Substitutions in an antibody Fv against single-strand DNA-binding protein

The target, single-strand DNA-binding protein (RPA1): MTTIDEAKNMRSGINVEGTVERKSEVRNVNTKAGSTVDVADAMLVDNGMEIKITLWAEDANNIQNGDKIKIENGYTNEFKGEVQLGKGKFGKLEKI

The starting binder, heavy and light variable domains: VH: EVQLVQSGAEVKKPGESLKISCKGSGYTFARHDIGWVRQMPGKGLEWMGMIQLIVSNTYYSEKFKVQVTISADKSISTAYLQWSSLKASDTAMYYCARQRLFKIDPRDYWGQGTLVTVSS VL: DIVMTQTPLSLSVTPGQPASISCRSSQSLDPYDFGSALHWYLQKPGQSPQLLIYEVSNLASGVPDRFSGSGSGTDFTLKISRVEAEDVGVYYCMQKLGVIRTFGQGTKVEIK

The two are predicted to dock like this:
Amino acid sequence: MTTIDEAKNMRSGINVEGTVERKSEVRNVNTKAGSTVDVADAMLVDNGMEIKITLWAEDANNIQNGDKIKIENGYTNEFKGEVQLGKGKFGKLEKI
Amino acid sequence: EVQLVQSGAEVKKPGESLKISCKGSGYTFARHDIGWVRQMPGKGLEWMGMIQLIVSNTYYSEKFKVQVTISADKSISTAYLQWSSLKASDTAMYYCARQRLFKIDPRDYWGQGTLVTVSS
Amino acid sequence: DIVMTQTPLSLSVTPGQPASISCRSSQSLDPYDFGSALHWYLQKPGQSPQLLIYEVSNLASGVPDRFSGSGSGTDFTLKISRVEAEDVGVYYCMQKLGVIRTFGQGTKVEIK
């Protein structure tokens, strides 16, 4: 497992756990591939550290504030100057 | 200034072992990934694998997964690429490279290359 | 591993003329994340590879604005608006979508 602060300095292969807080409303957006997908933003919090996460598709609807989750093989992006964590194409996100 | 300096050229025979090195300087070595890239004579670049030093995880492309070992010694800021038994088809130039981070350092850094020649 | 396919594999260009290189991935590099996992490298004769364009369309430091990148999903393009003698070398696309990275085959650019 990686700490949340370590994850901010990694691009891929990120294994991290935390509690979901401050989840946004779910919104439906157009993808670059021309389809639509549900998305929500939240914070993943652990041991006083936090990182913004993006929840896509089923995760956007299934994950709620207060859930403990584990992300395996996650991926970070920089969006509007902020590092954000997602499970990416190859990652997994599970309630624990 | 960030530098990756690789060990010198090698001339080897089939069946011999080899360990080549890539020493990083001018940055916090243990906080970055080091990748290895092969270029066979007259051919293109092939990504072999990497070590994520912050968590000490290694990853290999399927082609190289059982062919080589990637490792590092953080105490001397050095990454390694290693063969237990060289083949003539291992003749190539080998590069190490450091992946760019987001805003702080937008550049990749590459070693100068290590030429490995394997012939009878 | 994700396969990256470049076309053409070789390109001979009159100085001052445009050039275009295509890169196609075996699977989408950006289906949902709005991230960009496609990069372009140039290897000039006798040199180590150097980053040219990162995240599809961003020029690396010191790269002239005659270079541009575009694309999404599985299809990506590198363009040189006016080829100059210093642009000779082999151009590679590279995907960094996960922990396993892959290069395209390379496109050799020569001056006619």
């Amino acid at each position: 497992m990686t700490t949340i602060d370590e994850a901010k300095n990694m691009r891929s292969g990120i294994n991290v756990e935390g509690t979901v807080e401050r989840k946004s409303e779910v919104r439906n957006v157009n993808t670059k591939a021309g389809s639509t997908v549900d998305v929500a933003d939240a914070m993943l919090v652990d041991n006083g550290m936090e990182i913004k996460i993006t929840l896509w598709a089923e995760d956007a609807n299934n994950i709620q504030n207060g859930d403990k989750i584990k992300i395996e093989n996650g991926y970070t992006n920089e969006f509007k100057g902020e590092v954000q964590l997602g499970k990416g194409k190859f990652g997994k996100l599970e309630k624990i | 200034e960030v530098q990756l300096v690789q060990s010198g050229a090698e001339v080897k025979k089939p069946g011999e072992s080899l360990k080549i090195s890539c020493k990083g300087s001018g940055y916090t070595f243990a906080r970055h990934d080091i990748g290895w890239v092969r270029q066979m004579p007259g051919k293109g670049l092939e990504w072999m694998g990497m070590i994520q030093l912050i968590v000490s995880n290694t990853y290999y492309s399927e082609k190289f997964k059982v062919q080589v070992t990637i490792s590092a010694d953080k105490s001397i800021s050095t990454a390694y690429l290693q063969w237990s038994s060289l083949k003539a088809s291992d003749t190539a130039m080998y590069y190490c490279a450091r992946q760019r981070l987001f805003k702080i350092d937008p550049r990749d850094y590459w070693g100068q290359g290590t030429l490995v020649t394997v012939s009878s | 591993d994700i396969v990256m396919t470049q076309t053409p594999l070789s390109l001979s260009v009159t100085p001052g003329q445009p050039a275009s290189i295509s890169c196609r991935s075996s699977q989408s590099l950006d289906p949902y994340d709005f991230g960009s996992a496609l990069h372009w490298y140039l290897q000039k004769p006798g040199q180590s590879p150097q980053l040219l364009i990162y995240e599809v369309s961003n020029l690396a430091s010191g790269v002239p604005d005659r270079f541009s990148g575009s694309g999404s999903g599985t299809d990506f393009t590198l363009k040189i608006s006016r080829v100059e003698a210093e642009d000779v070398g082999v151009y590679y696309c590279m995907q960094k979508l996960g922990v396993i990275r892959t290069f395209g085959q390379g496109t050799k650019v020569e001056i006619k």

The target site includes a helix ending at N9, the M10–S12 loop, strands bearing W56 and Y75–E78, and loops bearing K32, K89 and F90. Binder residues are labelled heavy or light and numbered sequentially along each chain; unlabelled residues are the target's. Every structure, and every verdict on binding, comes from computation rather than measurement. Each candidate is compared with the working design, the best so far.

Heavy I104 has no steady target contact, and light S36 grazes K32, Y75 and N77. How does a candidate with heavy I104→R and light S36→N fare?

Prediction: It fares better, and both are kept. Heavy R104 forms a salt bridge with E78, and light N36 hydrogen-bonds to K32. Either could explain the gain.

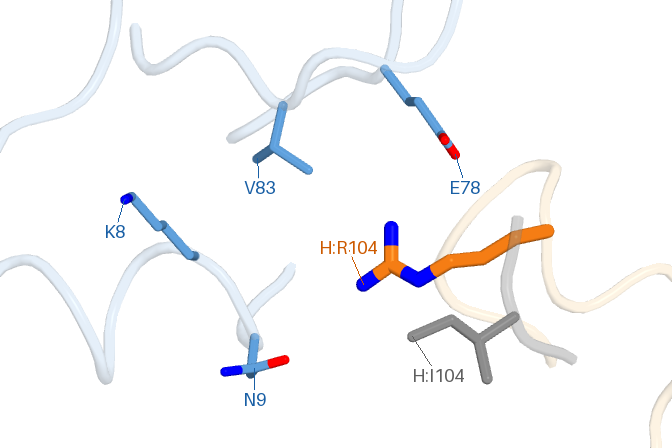
Heavy I104→R near E78, with the old side chain gray, the new orange and target residues blue. The close-ups each come from a single predicted structure, whose polar contacts are dashed; only those that persist from model to model count as bonds in the text.

Heavy F102 lies against N9, R11, E78 and V83, and light F34 against a patch including W56 and Y75. How would affinity compare after heavy F102→R and light F34→Q?

Prediction: Higher affinity, and both join the working design. The arginine hydrogen-bonds to T76 and the backbone of K8 and M10, which may outweigh its closeness to positive R11. The glutamine touches Y75 and bonds to the K89 backbone.

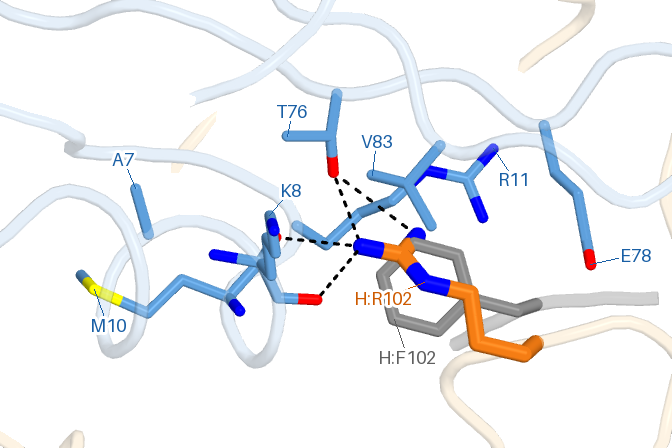
Heavy F102→R among K8, M10, R11 and T76.

Given those arginine bonds, how would you rate the lone reversal, heavy R102→F?

Prediction: Most likely harmful, so arginine stays. Phenylalanine still meets E78 and V83, but its ring cannot make those hydrogen bonds, suggesting that this pocket rewards donors.

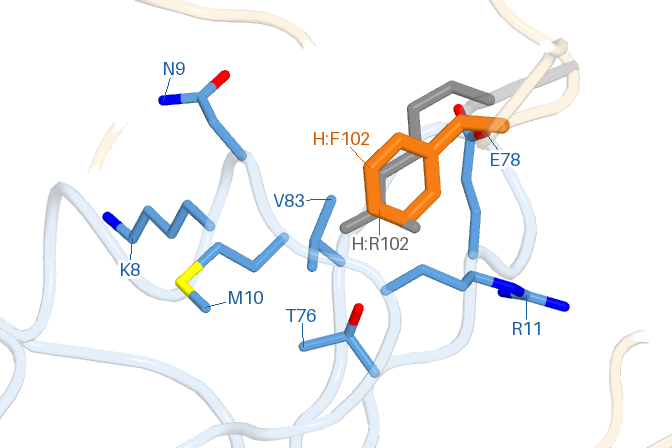
Heavy R102→F among K8, M10, E78 and V83.

Heavy Q52 hydrogen-bonds to the S12 backbone. Would you expect heavy Q52→L to destabilise the complex?

Prediction: Yes, probably severely, so glutamine stays. No reliable pose emerges, though leucine's inability to make that bond is a plausible cause.

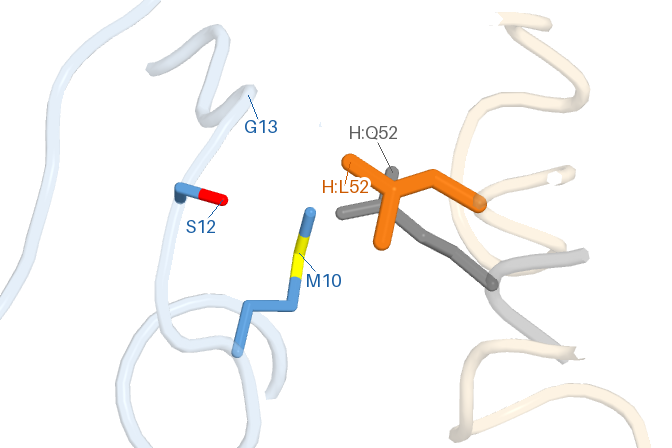
Heavy Q52→L near M10, S12 and G13.

Heavy L101 rests on N9, M10 and R11, while light D30 pairs with K32. How does heavy L101→S with light D30→E fare?

Prediction: It fares worse and is set aside. Glutamate preserves the salt bridge, whereas serine offers only a backbone hydrogen bond to R11. Lost leucine packing seems the likelier cause, but neither substitution is tested alone.

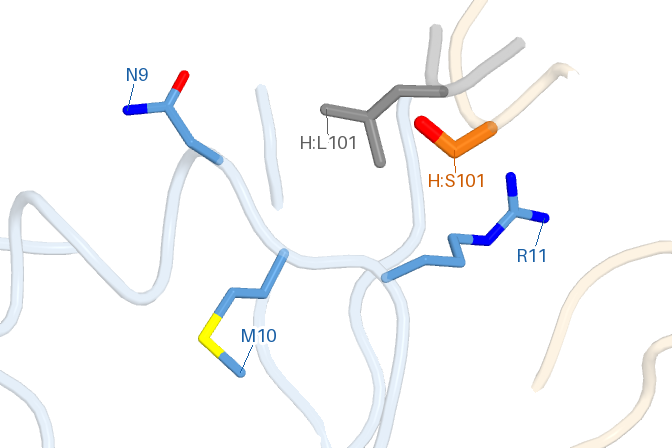
Heavy L101→S beside N9, M10 and R11.

Light E55 forms a salt bridge with R11. Imagine changing only light E55→G: what happens to affinity?

Prediction: Much lower affinity, so glutamate remains. The binder cannot be placed with confidence; presumably R11 needs its negative partner.

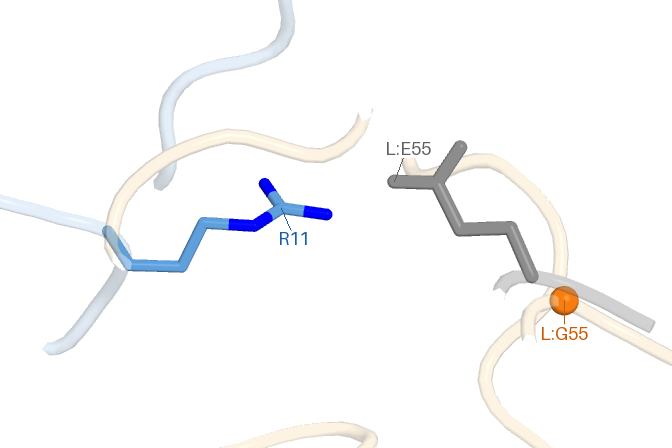
Light E55→G near R11.

Light L97 touches F90, and light V99 touches S12. How would you rate light L97→Y with light V99→N?

Prediction: Most likely very harmful, and neither is kept. Tyrosine meets K89 and F90, and asparagine hydrogen-bonds to S12, G13 and N73. However, light D33 loses its packing and light Q34 its bond to K89, so the new bonds may cost fit elsewhere.

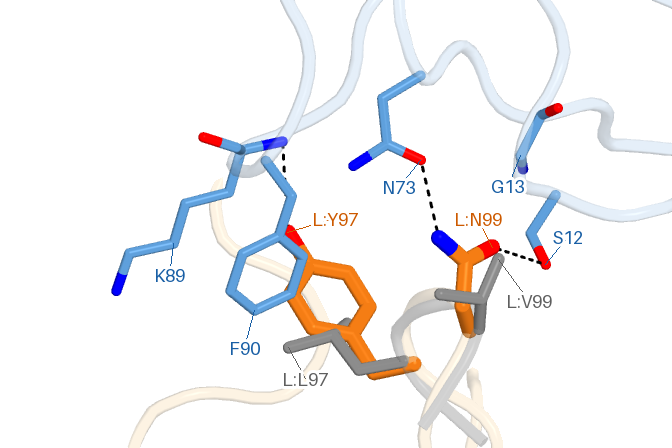
Light V99→N and light L97→Y near S12, N73, K89 and F90.

Light D33 sits against W56 and G88, and light V99 against S12. Would light D33→E with light V99→Y destabilise the complex?

Prediction: Yes, probably greatly, and both are dropped. There is no dependable pose to explain why, although either larger side chain might crowd the interface.

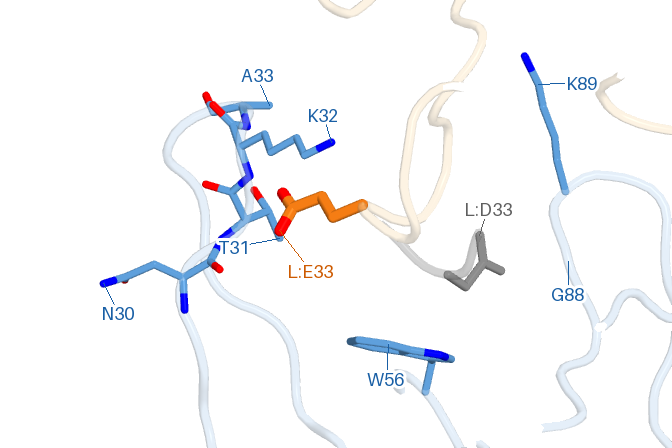
Light D33→E, overlaid on the earlier pose, near K32, W56 and G88.

Heavy R104 by now has no steady contact, and light K96 only brushes Y75. How does heavy R104→T with light K96→D fare?

Prediction: It fares better and becomes the working design. Threonine makes no lasting contact either, but light D96 forms a salt bridge with R11. Reversing the charge near R11 plausibly helps, though the pair shares the credit.

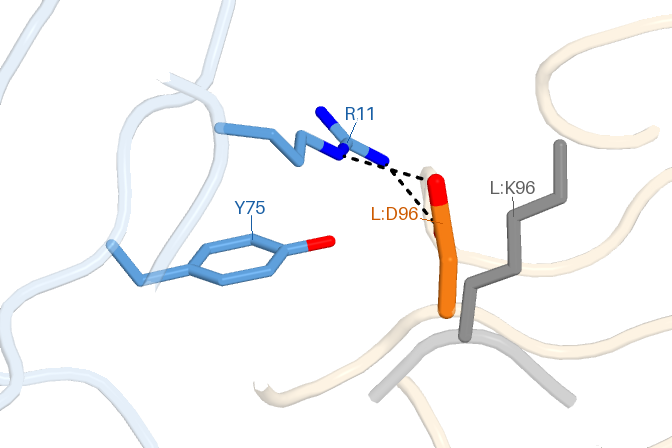
Light K96→D beside R11 and Y75.

Light Y32 covers V37 and W56, and light D96 pairs with R11. Where would affinity stand after light Y32→T and light D96→S?

Prediction: Far lower, so neither is adopted. Threonine reaches only W56, and serine gives up the salt bridge. Both losses may contribute.

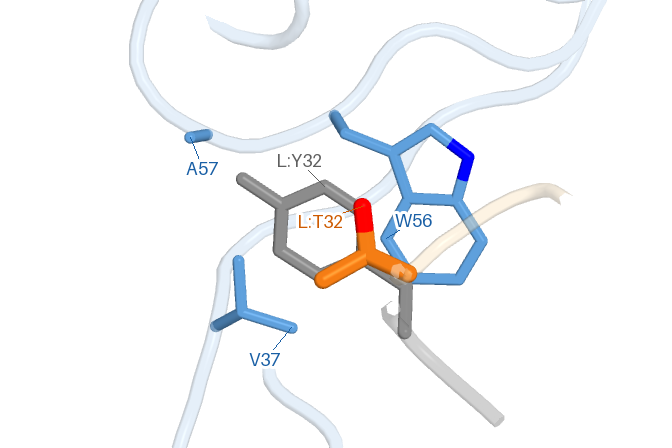
Light Y32→T near V37, W56 and A57.

Heavy I54 leans on E6 and N9, while light Q34 now just skims N77. How would you rate heavy I54→P with light Q34→F?

Prediction: Probably harmful, so the working design stands. Proline shifts to M10, and phenylalanine lies against W56, Y75 and G88. The added aromatic packing evidently is not enough; proline may distort its loop.

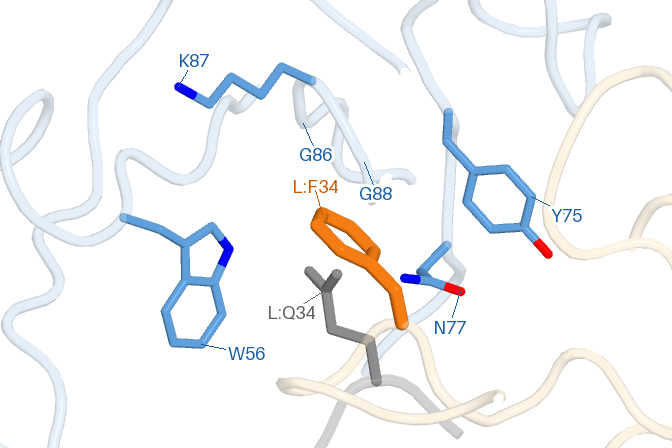
Light Q34→F near W56, Y75 and G88.

Heavy I54 still touches E6 and N9, and heavy R102 bonds to K8, M10 and T76. Would heavy I54→E with heavy R102→K destabilise the complex?

Prediction: Likely yes, and both are discarded. Glutamate brings negative charge close to E6, while lysine loses arginine's hydrogen bonds and merely grazes E78. Either could be responsible.

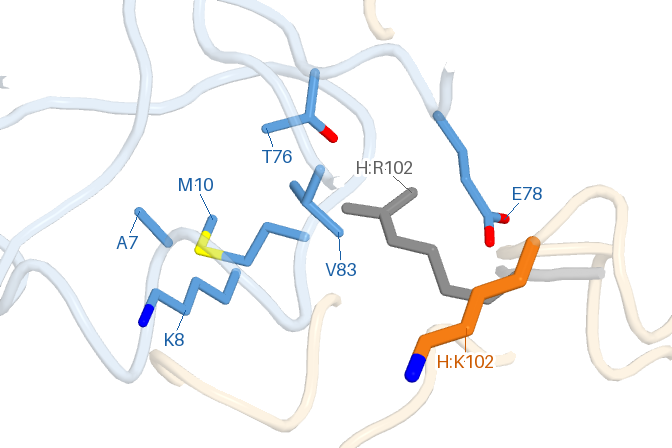
Heavy R102→K among K8, M10, T76 and E78.

Light S28 bonds through its backbone to K89, and light Y32 contacts V37 and W56. How does light S28→D with light Y32→H fare?

Prediction: About equally, so the working design is unchanged. The backbone bond survives, and histidine holds W56 while losing V37. A new bond from light Q34 to N77 may compensate.

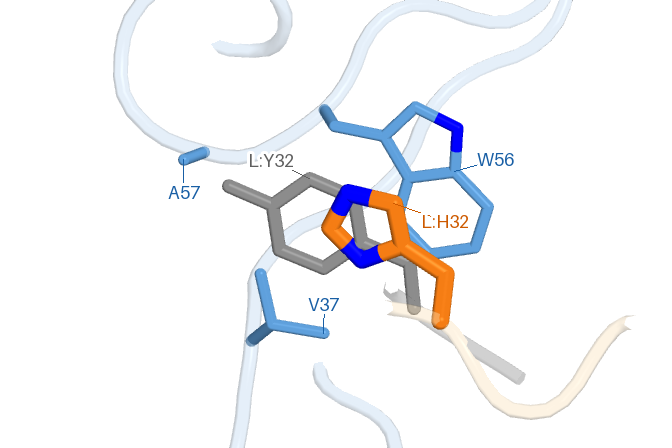
Light Y32→H near V37 and W56.

Light L97 now rests on both K89 and F90. How would affinity compare with light L97→Y alone?

Prediction: Roughly unchanged, and it is not carried forward. Tyrosine adds contact with Y75 and a bond to the K89 backbone, to no evident benefit. This points to light V99→N as the trouble in the earlier pair, although the working design has since changed.

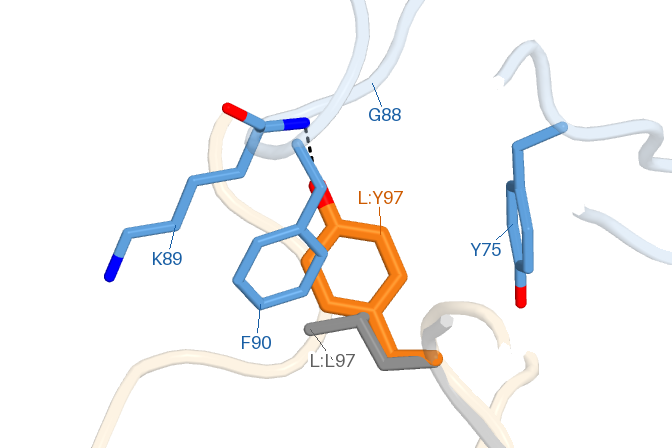
Light L97→Y beside Y75, K89 and F90.

With that leucine still against K89 and F90, how would you rate light L97→A?

Prediction: Most likely beneficial, and it is kept. Alanine scarcely reaches the target, but light I2 now meets K89 and F90, and light Q27 settles against K89. A smaller side chain may let its neighbours approach.

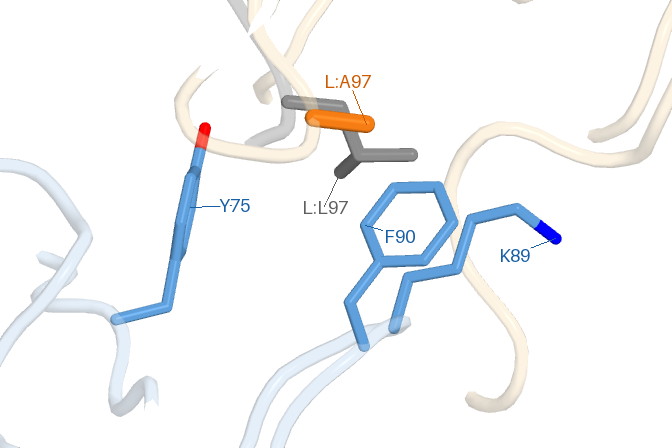
Light L97→A beside Y75, K89 and F90.

This candidate is the best overall, predicted to bind far better than the start. It carries heavy F102→R and I104→T, with light F34→Q, S36→N, K96→D and L97→A.

Its sequence: VH: EVQLVQSGAEVKKPGESLKISCKGSGYTFARHDIGWVRQMPGKGLEWMGMIQLIVSNTYYSEKFKVQVTISADKSISTAYLQWSSLKASDTAMYYCARQRLRKTDPRDYWGQGTLVTVSS VL: DIVMTQTPLSLSVTPGQPASISCRSSQSLDPYDQGNALHWYLQKPGQSPQLLIYEVSNLASGVPDRFSGSGSGTDFTLKISRVEAEDVGVYYCMQDAGVIRTFGQGTKVEIK

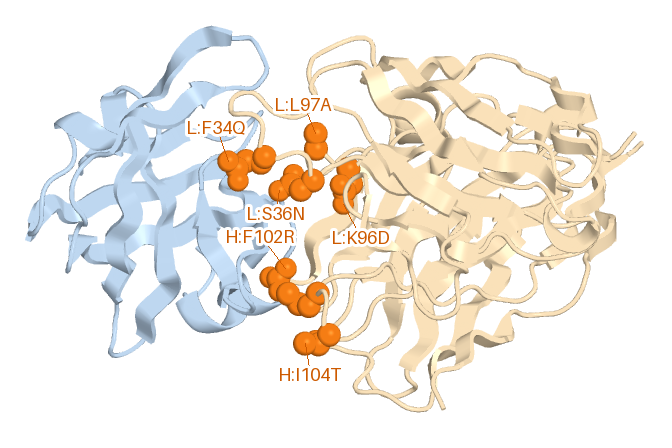
The final complex, target pale blue and binder pale orange, with side chains that differ from the start as orange spheres.

What, then, does this target want? The predictions favor acidic partners for R11 at light 55 and light 96, glutamine at heavy 52 for the S12 backbone, and arginine at heavy 102 to bond with K8, M10 and T76. Light 97 does best small. Less certainly, because the evidence comes from paired substitutions, they favor aliphatic packing at heavy 54, heavy 101 and light 99, and a ring at light 32 against W56. They argue against removing R11's partners, placing an acid beside E6, or swapping the hydrogen-bonding side chains at heavy 52 and heavy 102 for nonpolar ones.